Q: The target is a DUF1878 domain-containing protein from Eubacteriales: MSFKELTKYRMQLLKVLSEKEFSLDFHIFAMEAVQDAQYISEEDAENVAKLIVDCANAGDGEDEIIEKARFKVDYEKYVFGVKKALYGLGVEDGRVENLMSLYKEDLMNAFNHGWSAECVAENMNDDY

The starting minibinder is: KKFFKKSSKEESPILKAVVEILADIVDELFKKGDDNDIVDEFFAENIIEYLKELAELLENGMSKDETKEELRELVIEEAKEYAKKR

Folding the sequences together gives this model.
Amino acid sequence: MSFKELTKYRMQLLKVLSEKEFSLDFHIFAMEAVQDAQYISEEDAENVAKLIVDCANAGDGEDEIIEKARFKVDYEKYVFGVKKALYGLGVEDGRVENLMSLYKEDLMNAFNHGWSAECVAENMNDDY
Amino acid sequence: KKFFKKSSKEESPILKAVVEILADIVDELFKKGDDNDIVDEFFAENIIEYLKELAELLENGMSKDETKEELRELVIEEAKEYAKKR
Repeated sequence: MSFKELTKYRMQLLKVLSEKEFSLDFHIFAMEAVQDAQYISEEDAENVAKLIVDCANAGDGEDEIIEKARFKVDYEKYVFGVKKALYGLGVEDGRVENLMSLYKEDLMNAFNHGWSAECVAENMNDDY
Repeated sequence: KKFFKKSSKEESPILKAVVEILADIVDELFKKGDDNDIVDEFFAENIIEYLKELAELLENGMSKDETKEELRELVIEEAKEYAKKR
């Protein structure tokens, strides 16, 4: 991941937002949300930025976009936490990716029900 | 914080100017052909603070050209000092 590419993508996001009637606080939020997602992965950063742009172009208000973007960032942090817990159990990279794919819908359900990442990883690994 | 309580419609012209200035600074940084990831990392980590500072200067009545030059000098100086410590 290149800091130059990240900066270019964040500038494209700001250009789209500045053409709308969004507050300074919202521009700061958008930059922070993308930055938070970047600590997870470059793909997550791109997906969060795209979500914000798509919602803005659809005419969503600031509060609605913040809610959707925050939820997406929180969920991706949770998914990343589950991966980390699987690595902590000694699960190999290939198996981690397979388990995450196989249990994708179960992950969303577990997230919505407040299950810890560690508990979810243990259950996934036990099924193996 | 008081600036952030303004109506979004009142902030729009300032924000367009802020983004234009940031884009110009980013273009200048990338045109130098600087392969120093430390400087690029520094800018990426501080871009939000630069956005806030630009908005504050423009809100206080500084012209777009003056604001651009002031931030450009600040960014260059801070990046040089950051690189010296590394």

A: Every structure and outcome here is a computed prediction, not a laboratory measurement.

Q: The binder's Phe4, in a loop, has no steady contact, while Leu22, in helix 1, rests on the target's Met11. Would Phe4Leu with Leu22Arg give a firmer predicted hold?

A: No, far less firm, and no reliable pose emerges. Arginine probably puts a charge into a hydrophobic contact, though Phe4Leu may contribute.

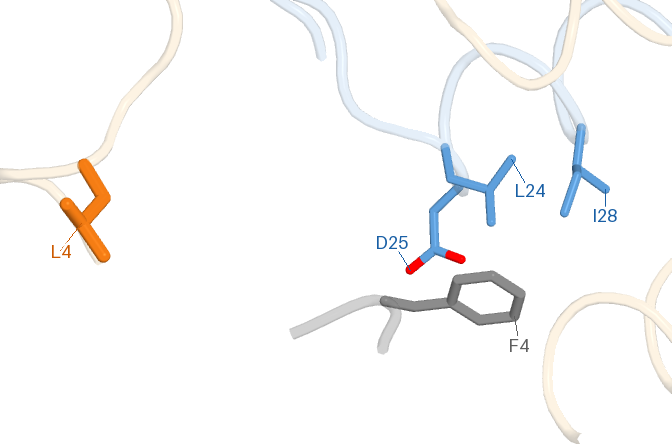
Phe4Leu is overlaid on the parent pose with target Leu24, Asp25 and Ile28 (old side chain gray, new orange, target blue). Dashes in these pictures mark polar contacts in a single prediction; the discussion ignores those that don't recur across predictions.

Q: Leu22Gln changes the same Met11 contact, and Lys52Val changes a helix 2 residue lying against the target's Ile28. Is predicted binding worse?

A: Yes, far worse, with no dependable placement. Two polar replacements for Leu22 have now fared badly, suggesting that Met11 needs a nonpolar partner, although neither comes alone.

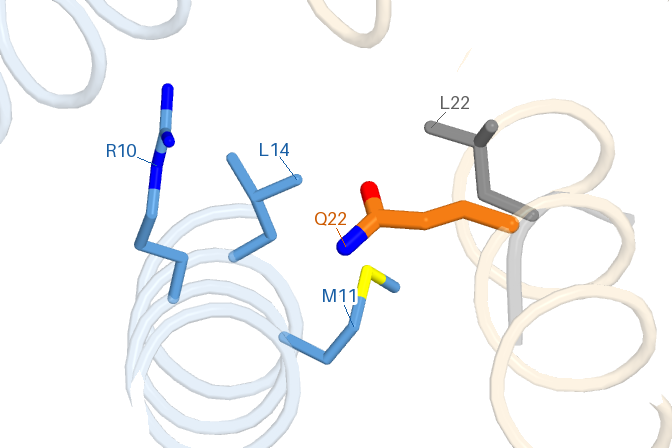
Leu22Gln is overlaid on the parent pose with target Arg10, Met11 and Leu14.

Q: The binder's loop residue Glu11 hydrogen-bonds to the backbone of target Leu24, and Ala44's backbone bonds to target Arg10. Is Glu11Ile with Ala44Met predicted to be stronger or weaker?

A: Much weaker, and its pose is uncertain. Isoleucine's side chain cannot hydrogen-bond, and methionine may crowd a spot that fits alanine.

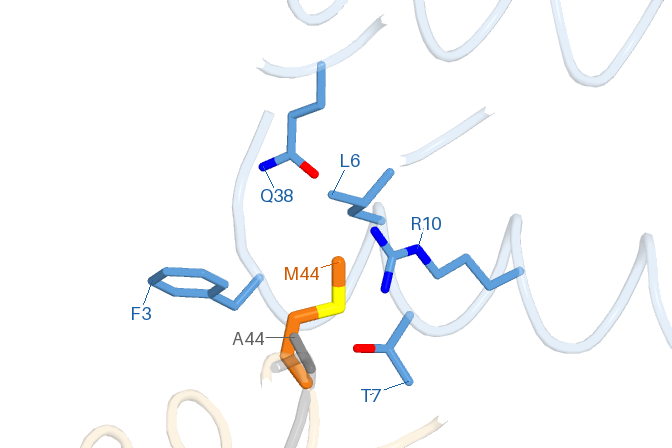
Ala44Met is shown with target Phe3, Leu6, Thr7, Arg10 and Gln38.

Q: In helix 2, Leu51 touches the target's Leu14 and Ala55 its Leu24. Would Leu51Phe with Ala55Gly tighten the modelled grip?

A: No, it stays about as firm. Phe51 reaches target Leu14, Leu24, His27, Ile28 and Met31, but Gly55 makes no steady contact and binder Ile47 loses Met31. Gains and losses may cancel. The starting design remains the parent sequence.

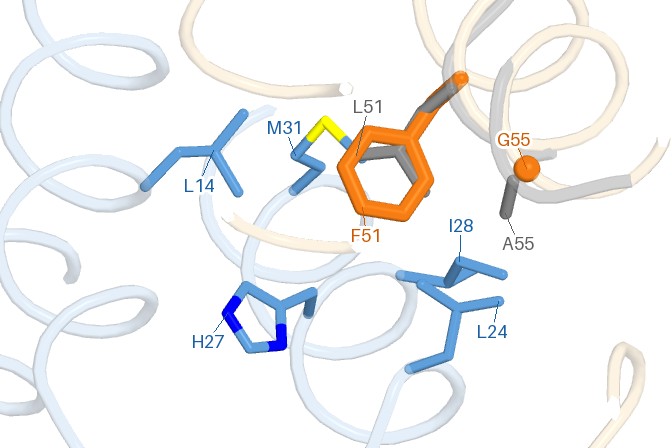
Leu51Phe and Ala55Gly are shown with target Leu14, Leu24, His27, Ile28 and Met31.

Q: The binder's Leu15 lies against target Ser23, Leu24 and His27, and Phe43 against target Thr7. Is Leu15Gln with Phe43Gln expected to bind worse?

A: Yes, far worse, without a trustworthy pose. Making a hydrophobic contact polar on each helix probably weakens packing at both sites.

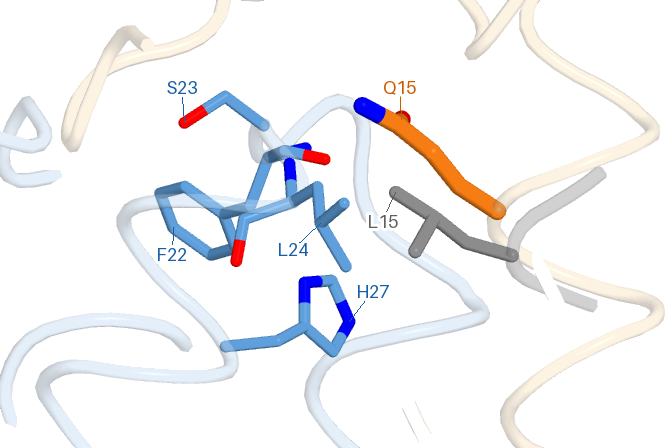
Leu15Gln is overlaid on the parent pose with target Phe22, Ser23, Leu24 and His27.

Q: Lys16, early in helix 1, grazes the target's Ser18 and Glu19, while Asn36, early in helix 2, has no steady contact. Does Lys16Pro with Asn36Pro come out stronger or weaker in prediction?

A: Stronger, so this becomes the parent sequence. Pro16 only brushes Ser18, and Pro36 stays clear. Elsewhere, binder Asp40 gains a hydrogen bond to target Thr7 and Ala44's backbone gains one to target Gln35, while some packing is lost. Prolines near the helix starts may stiffen the binder or adjust its seating.

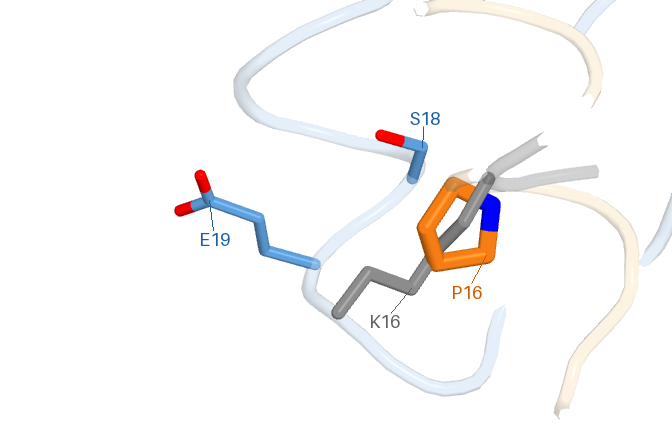
Lys16Pro is shown with target Ser18 and Glu19.

Q: The binder's Val19 sits against target Leu14, Lys15 and Ser18. Asp40 hydrogen-bonds to target Thr7 and the backbone of Phe3 and Lys4. Would Val19Met with Asp40Ile hold more firmly in the model?

A: No, far less firmly, and no convincing complex forms. Isoleucine cannot supply aspartate's hydrogen bonds, and methionine may be too long for valine's place.

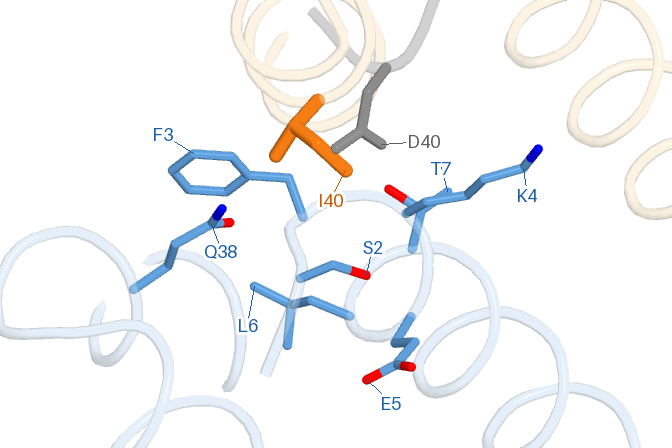
Asp40Ile is shown with target Ser2 through Thr7 and Gln38.

Q: The binder's Leu15 now touches target Ser18, Ser23, Leu24 and His27, and Ile47 touches target Met31. Is Leu15Met with Ile47Ala a worse binder in prediction?

A: No, it is predicted to bind better and becomes the parent sequence. Met15 keeps all but Ser23, Ala47 only skims target Arg10 and Met31, and binder Val26 regains target Thr7. Flexible methionine or smaller alanine may let the helices settle better, but their effects cannot be separated.

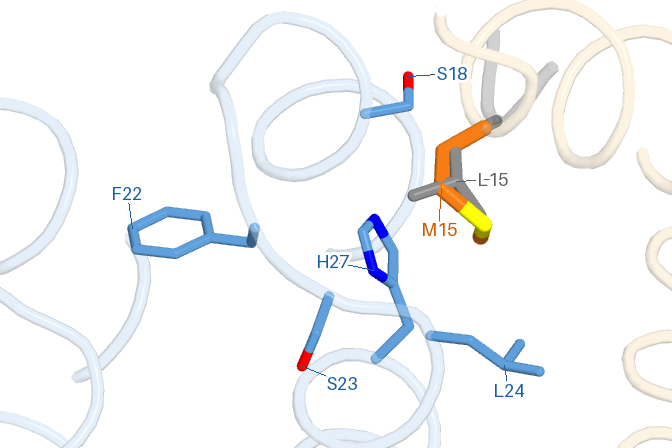
Leu15Met is shown with target Ser18, Phe22, Ser23, Leu24 and His27.

Q: Val19Pro changes the contact with target Leu14, Lys15 and Ser18, and Glu41Lys the one with target Phe3. Is the predicted result stronger or weaker?

A: Much weaker. Lys41 keeps Phe3, but Pro19 loses Lys15, and binder Met15 loses its packing partners. A proline this far into helix 1 probably distorts it.

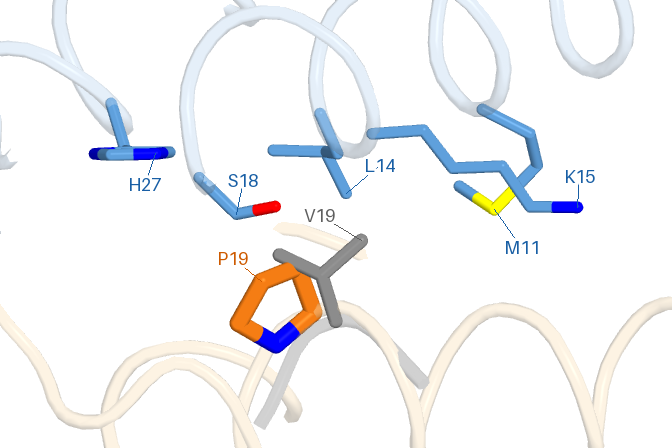
Val19Pro is shown with target Met11, Leu14, Lys15, Ser18 and His27.

Q: The binder's Asp40 now bonds to the backbone of target Lys4, Leu6 and Thr7, plus Thr7's side chain. Lys52 touches target Ile28. Would Asp40Thr with Lys52Trp strengthen the predicted hold?

A: No, it is less firm. Trp52 adds target Leu24, while Thr40 bonds only to Thr7 and Phe3's backbone. Aspartate seems to cap the start of the target's helix, where exposed backbone NH groups welcome a negative charge, and neutral threonine may substitute only partly.

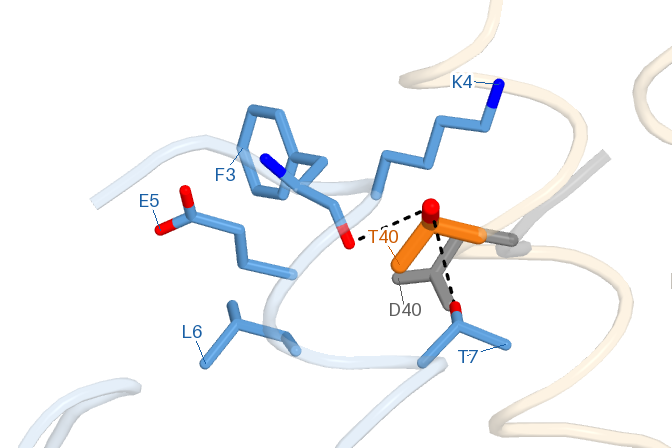
Asp40Thr is shown with target Phe3 through Thr7.

Q: The binder's Met15 touches target Ser18, Leu24 and His27, and Asp40 supplies that apparent cap. Is Met15Tyr with Asp40Tyr predicted to bind worse?

A: Yes, far worse, with no credible pose. Either ring could be too bulky, and the capping carboxylate is gone.

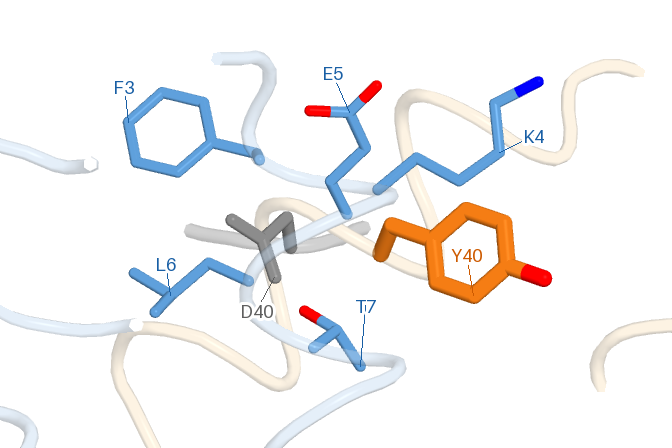
Asp40Tyr is shown with target Phe3 through Thr7.

Q: Ala23, in helix 1, lightly touches target Met11 and Lys15, and the binder's terminal Arg86 has no steady contact. Is Ala23Glu with Arg86His expected to be stronger or weaker?

A: Neither; it is comparable, and the parent sequence stays. Glu23 forms a salt bridge with Lys15 and touches target Phe3 and Met11, while His86 stays clear. Binder Val26 loses target Thr7 and Met11, perhaps offsetting the gain.

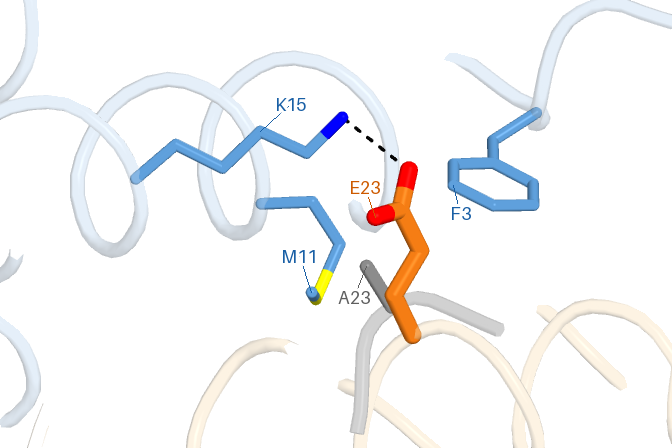
Ala23Glu is shown with target Phe3, Met11 and Lys15.

Q: The binder's Pro16 rests on target Ser18, and Asp40 bonds to target Lys4, Leu6 and Thr7. Would Pro16Lys with Asp40Phe give a firmer modelled hold?

A: No, a less firm one. Lys16 makes a salt bridge with target Glu19, and Phe40 lies against target Phe3, Lys4 and Thr7. These apparently cannot make up for the lost hydrogen bonds, the lost proline, or both.

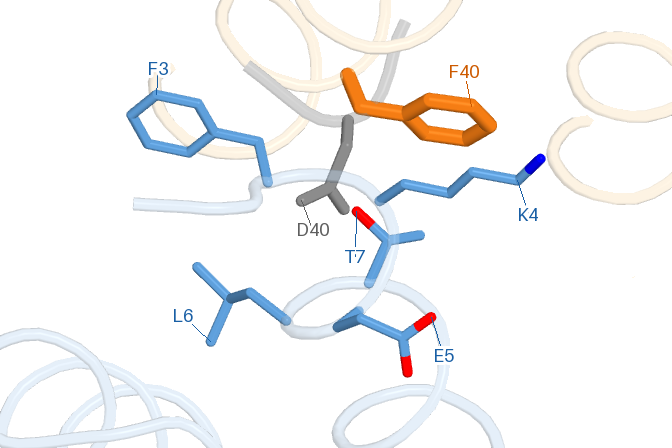
Asp40Phe is shown with target Phe3 through Thr7.

Q: In helix 2, Ile48 touches target Ile28, Met31 and Glu32, and Lys52 touches Ile28. Is Ile48Lys with Lys52Arg expected to bind worse?

A: Yes, worse. Arg52 keeps Ile28, and Lys48 gains a salt bridge with Glu32 but loses Met31. Hydrophobic packing may matter more here than pairing charges, though arginine could share the blame.

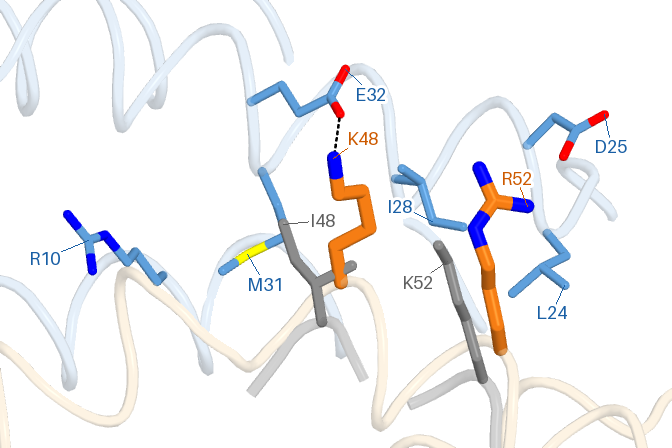
Ile48Lys and Lys52Arg are shown with target Arg10, Leu24, Asp25, Ile28, Met31 and Glu32.

Q: Asp40Val and Lys52Val alter the apparent cap and the contact with target Ile28. Is the prediction stronger or weaker?

A: Much weaker. Val52 still reaches Ile28, but Val40 merely touches target Phe3. The missing hydrogen bonds are a likely cause, and valine also favors helices poorly.

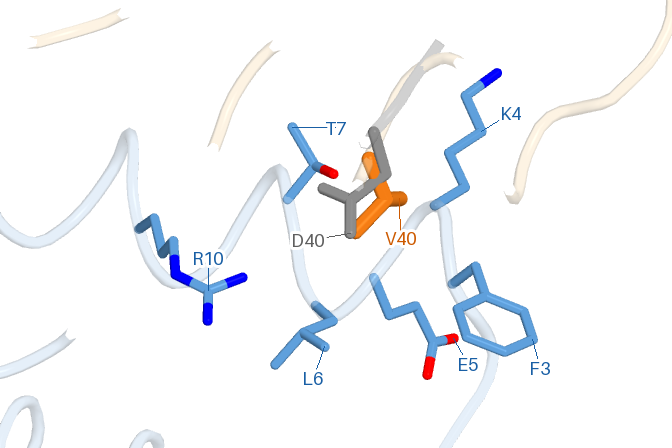
Asp40Val is shown with target Phe3 through Thr7 and Arg10.

Q: The binder's Phe30 and Phe43 both lie against target Thr7. Would Phe30Leu with Phe43Gln hold more firmly in prediction?

A: No, far less firmly. Leu30 has no steady contact, Gln43 hydrogen-bonds to target Arg10, and binder Val26 loses Thr7. One polar bond seems a poor trade for the cluster around that threonine.

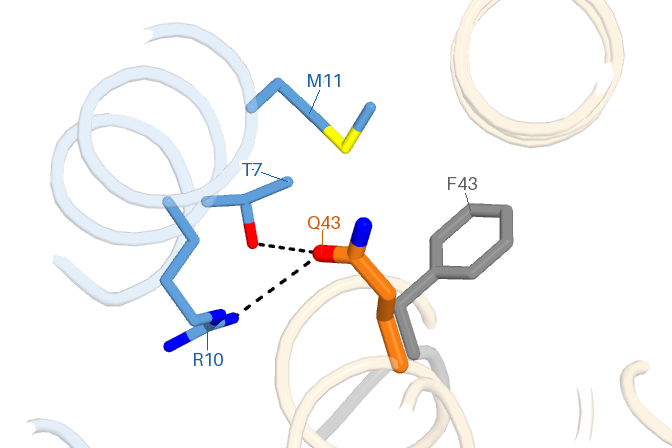
Phe43Gln is shown with target Thr7, Arg10 and Met11.

Q: The binder's Val19 touches target Leu14, Lys15 and Ser18, and Asp37 touches target Lys4. Is Val19Thr with Asp37Met predicted to bind worse?

A: No, about the same, so the parent sequence stays. Thr19 keeps Leu14 and Lys15, and Met37 moves to target Phe3. Threonine's valine-like shape probably explains the tolerance.

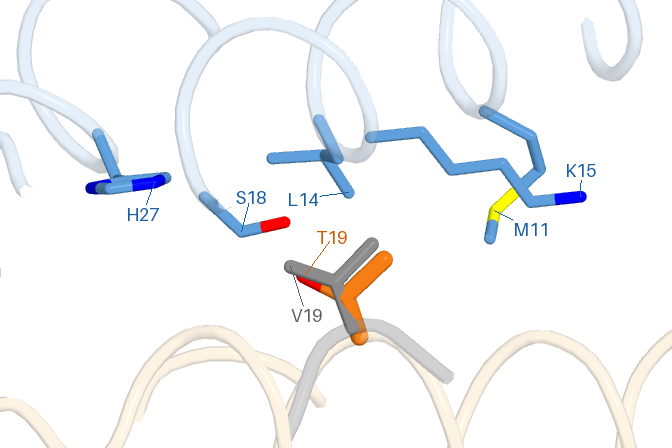
Val19Thr is shown with target Met11, Leu14, Lys15, Ser18 and His27.

Q: The binder's Phe43 touches target Thr7, and Lys52 target Ile28. Is Phe43Tyr with Lys52Arg modelled as stronger or weaker?

A: Weaker. Arg52 keeps Ile28, and Tyr43 adds target Arg10, Met11 and Met31. However, binder Val26 loses Thr7 and Met11, and Asp40 loses its bond to Thr7's backbone. The added hydroxyl may displace neighbors, although Lys52Arg appears in another weaker candidate too.

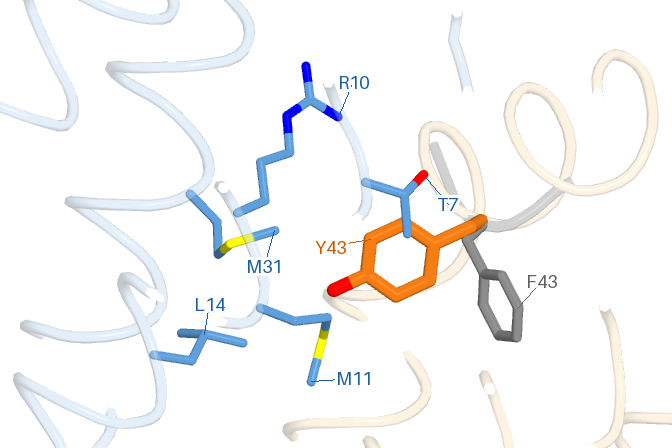
Phe43Tyr is shown with target Thr7, Arg10, Met11, Leu14 and Met31.

Q: Which candidate is best overall?

A: The one carrying Leu15Met, Lys16Pro, Asn36Pro and Ile47Ala. It has a confidently modelled interface and is predicted to bind far better than the start.

Its sequence is: KKFFKKSSKEESPIMPAVVEILADIVDELFKKGDDPDIVDEFFAENAIEYLKELAELLENGMSKDETKEELRELVIEEAKEYAKKR

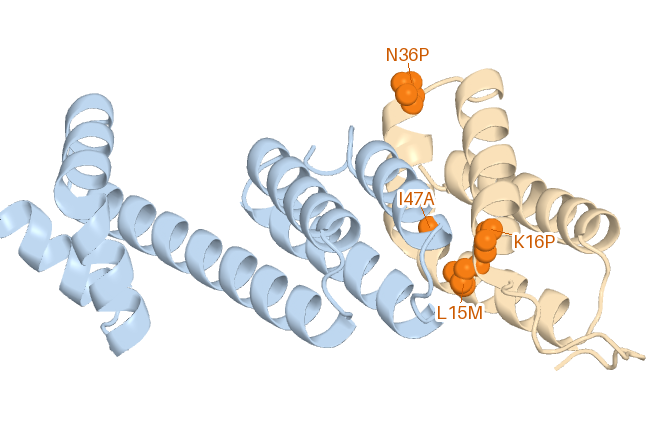
The final complex shows the target in pale blue, the binder in pale orange and the substituted side chains as orange spheres.

Q: What does this target want from a binder?

A: The predictions favor hydrophobic packing along two binder helices, anchored by Asp40's hydrogen bonds at the start of the target's helix. Every candidate replacing that aspartate falls behind.

On helix 1, they favor Met15 against target Leu24 and His27, a small branched residue at 19 against target Leu14, and nonpolar Leu22 and Val26 against target Met11. The binder's Phe30 and Phe43 cover target Thr7. On helix 2, small residues at 44 and 47 fit, with Ile48 against target Ile28 and Met31, and Lys52 against Ile28.

They favor prolines at binder positions 16 and 36 but not 19, and disfavor charged residues or glutamine at the main hydrophobic contacts. Extra contacts and salt bridges bring no predicted gain when existing packing is lost. Because the substitutions come in pairs, each single-position preference remains an inference.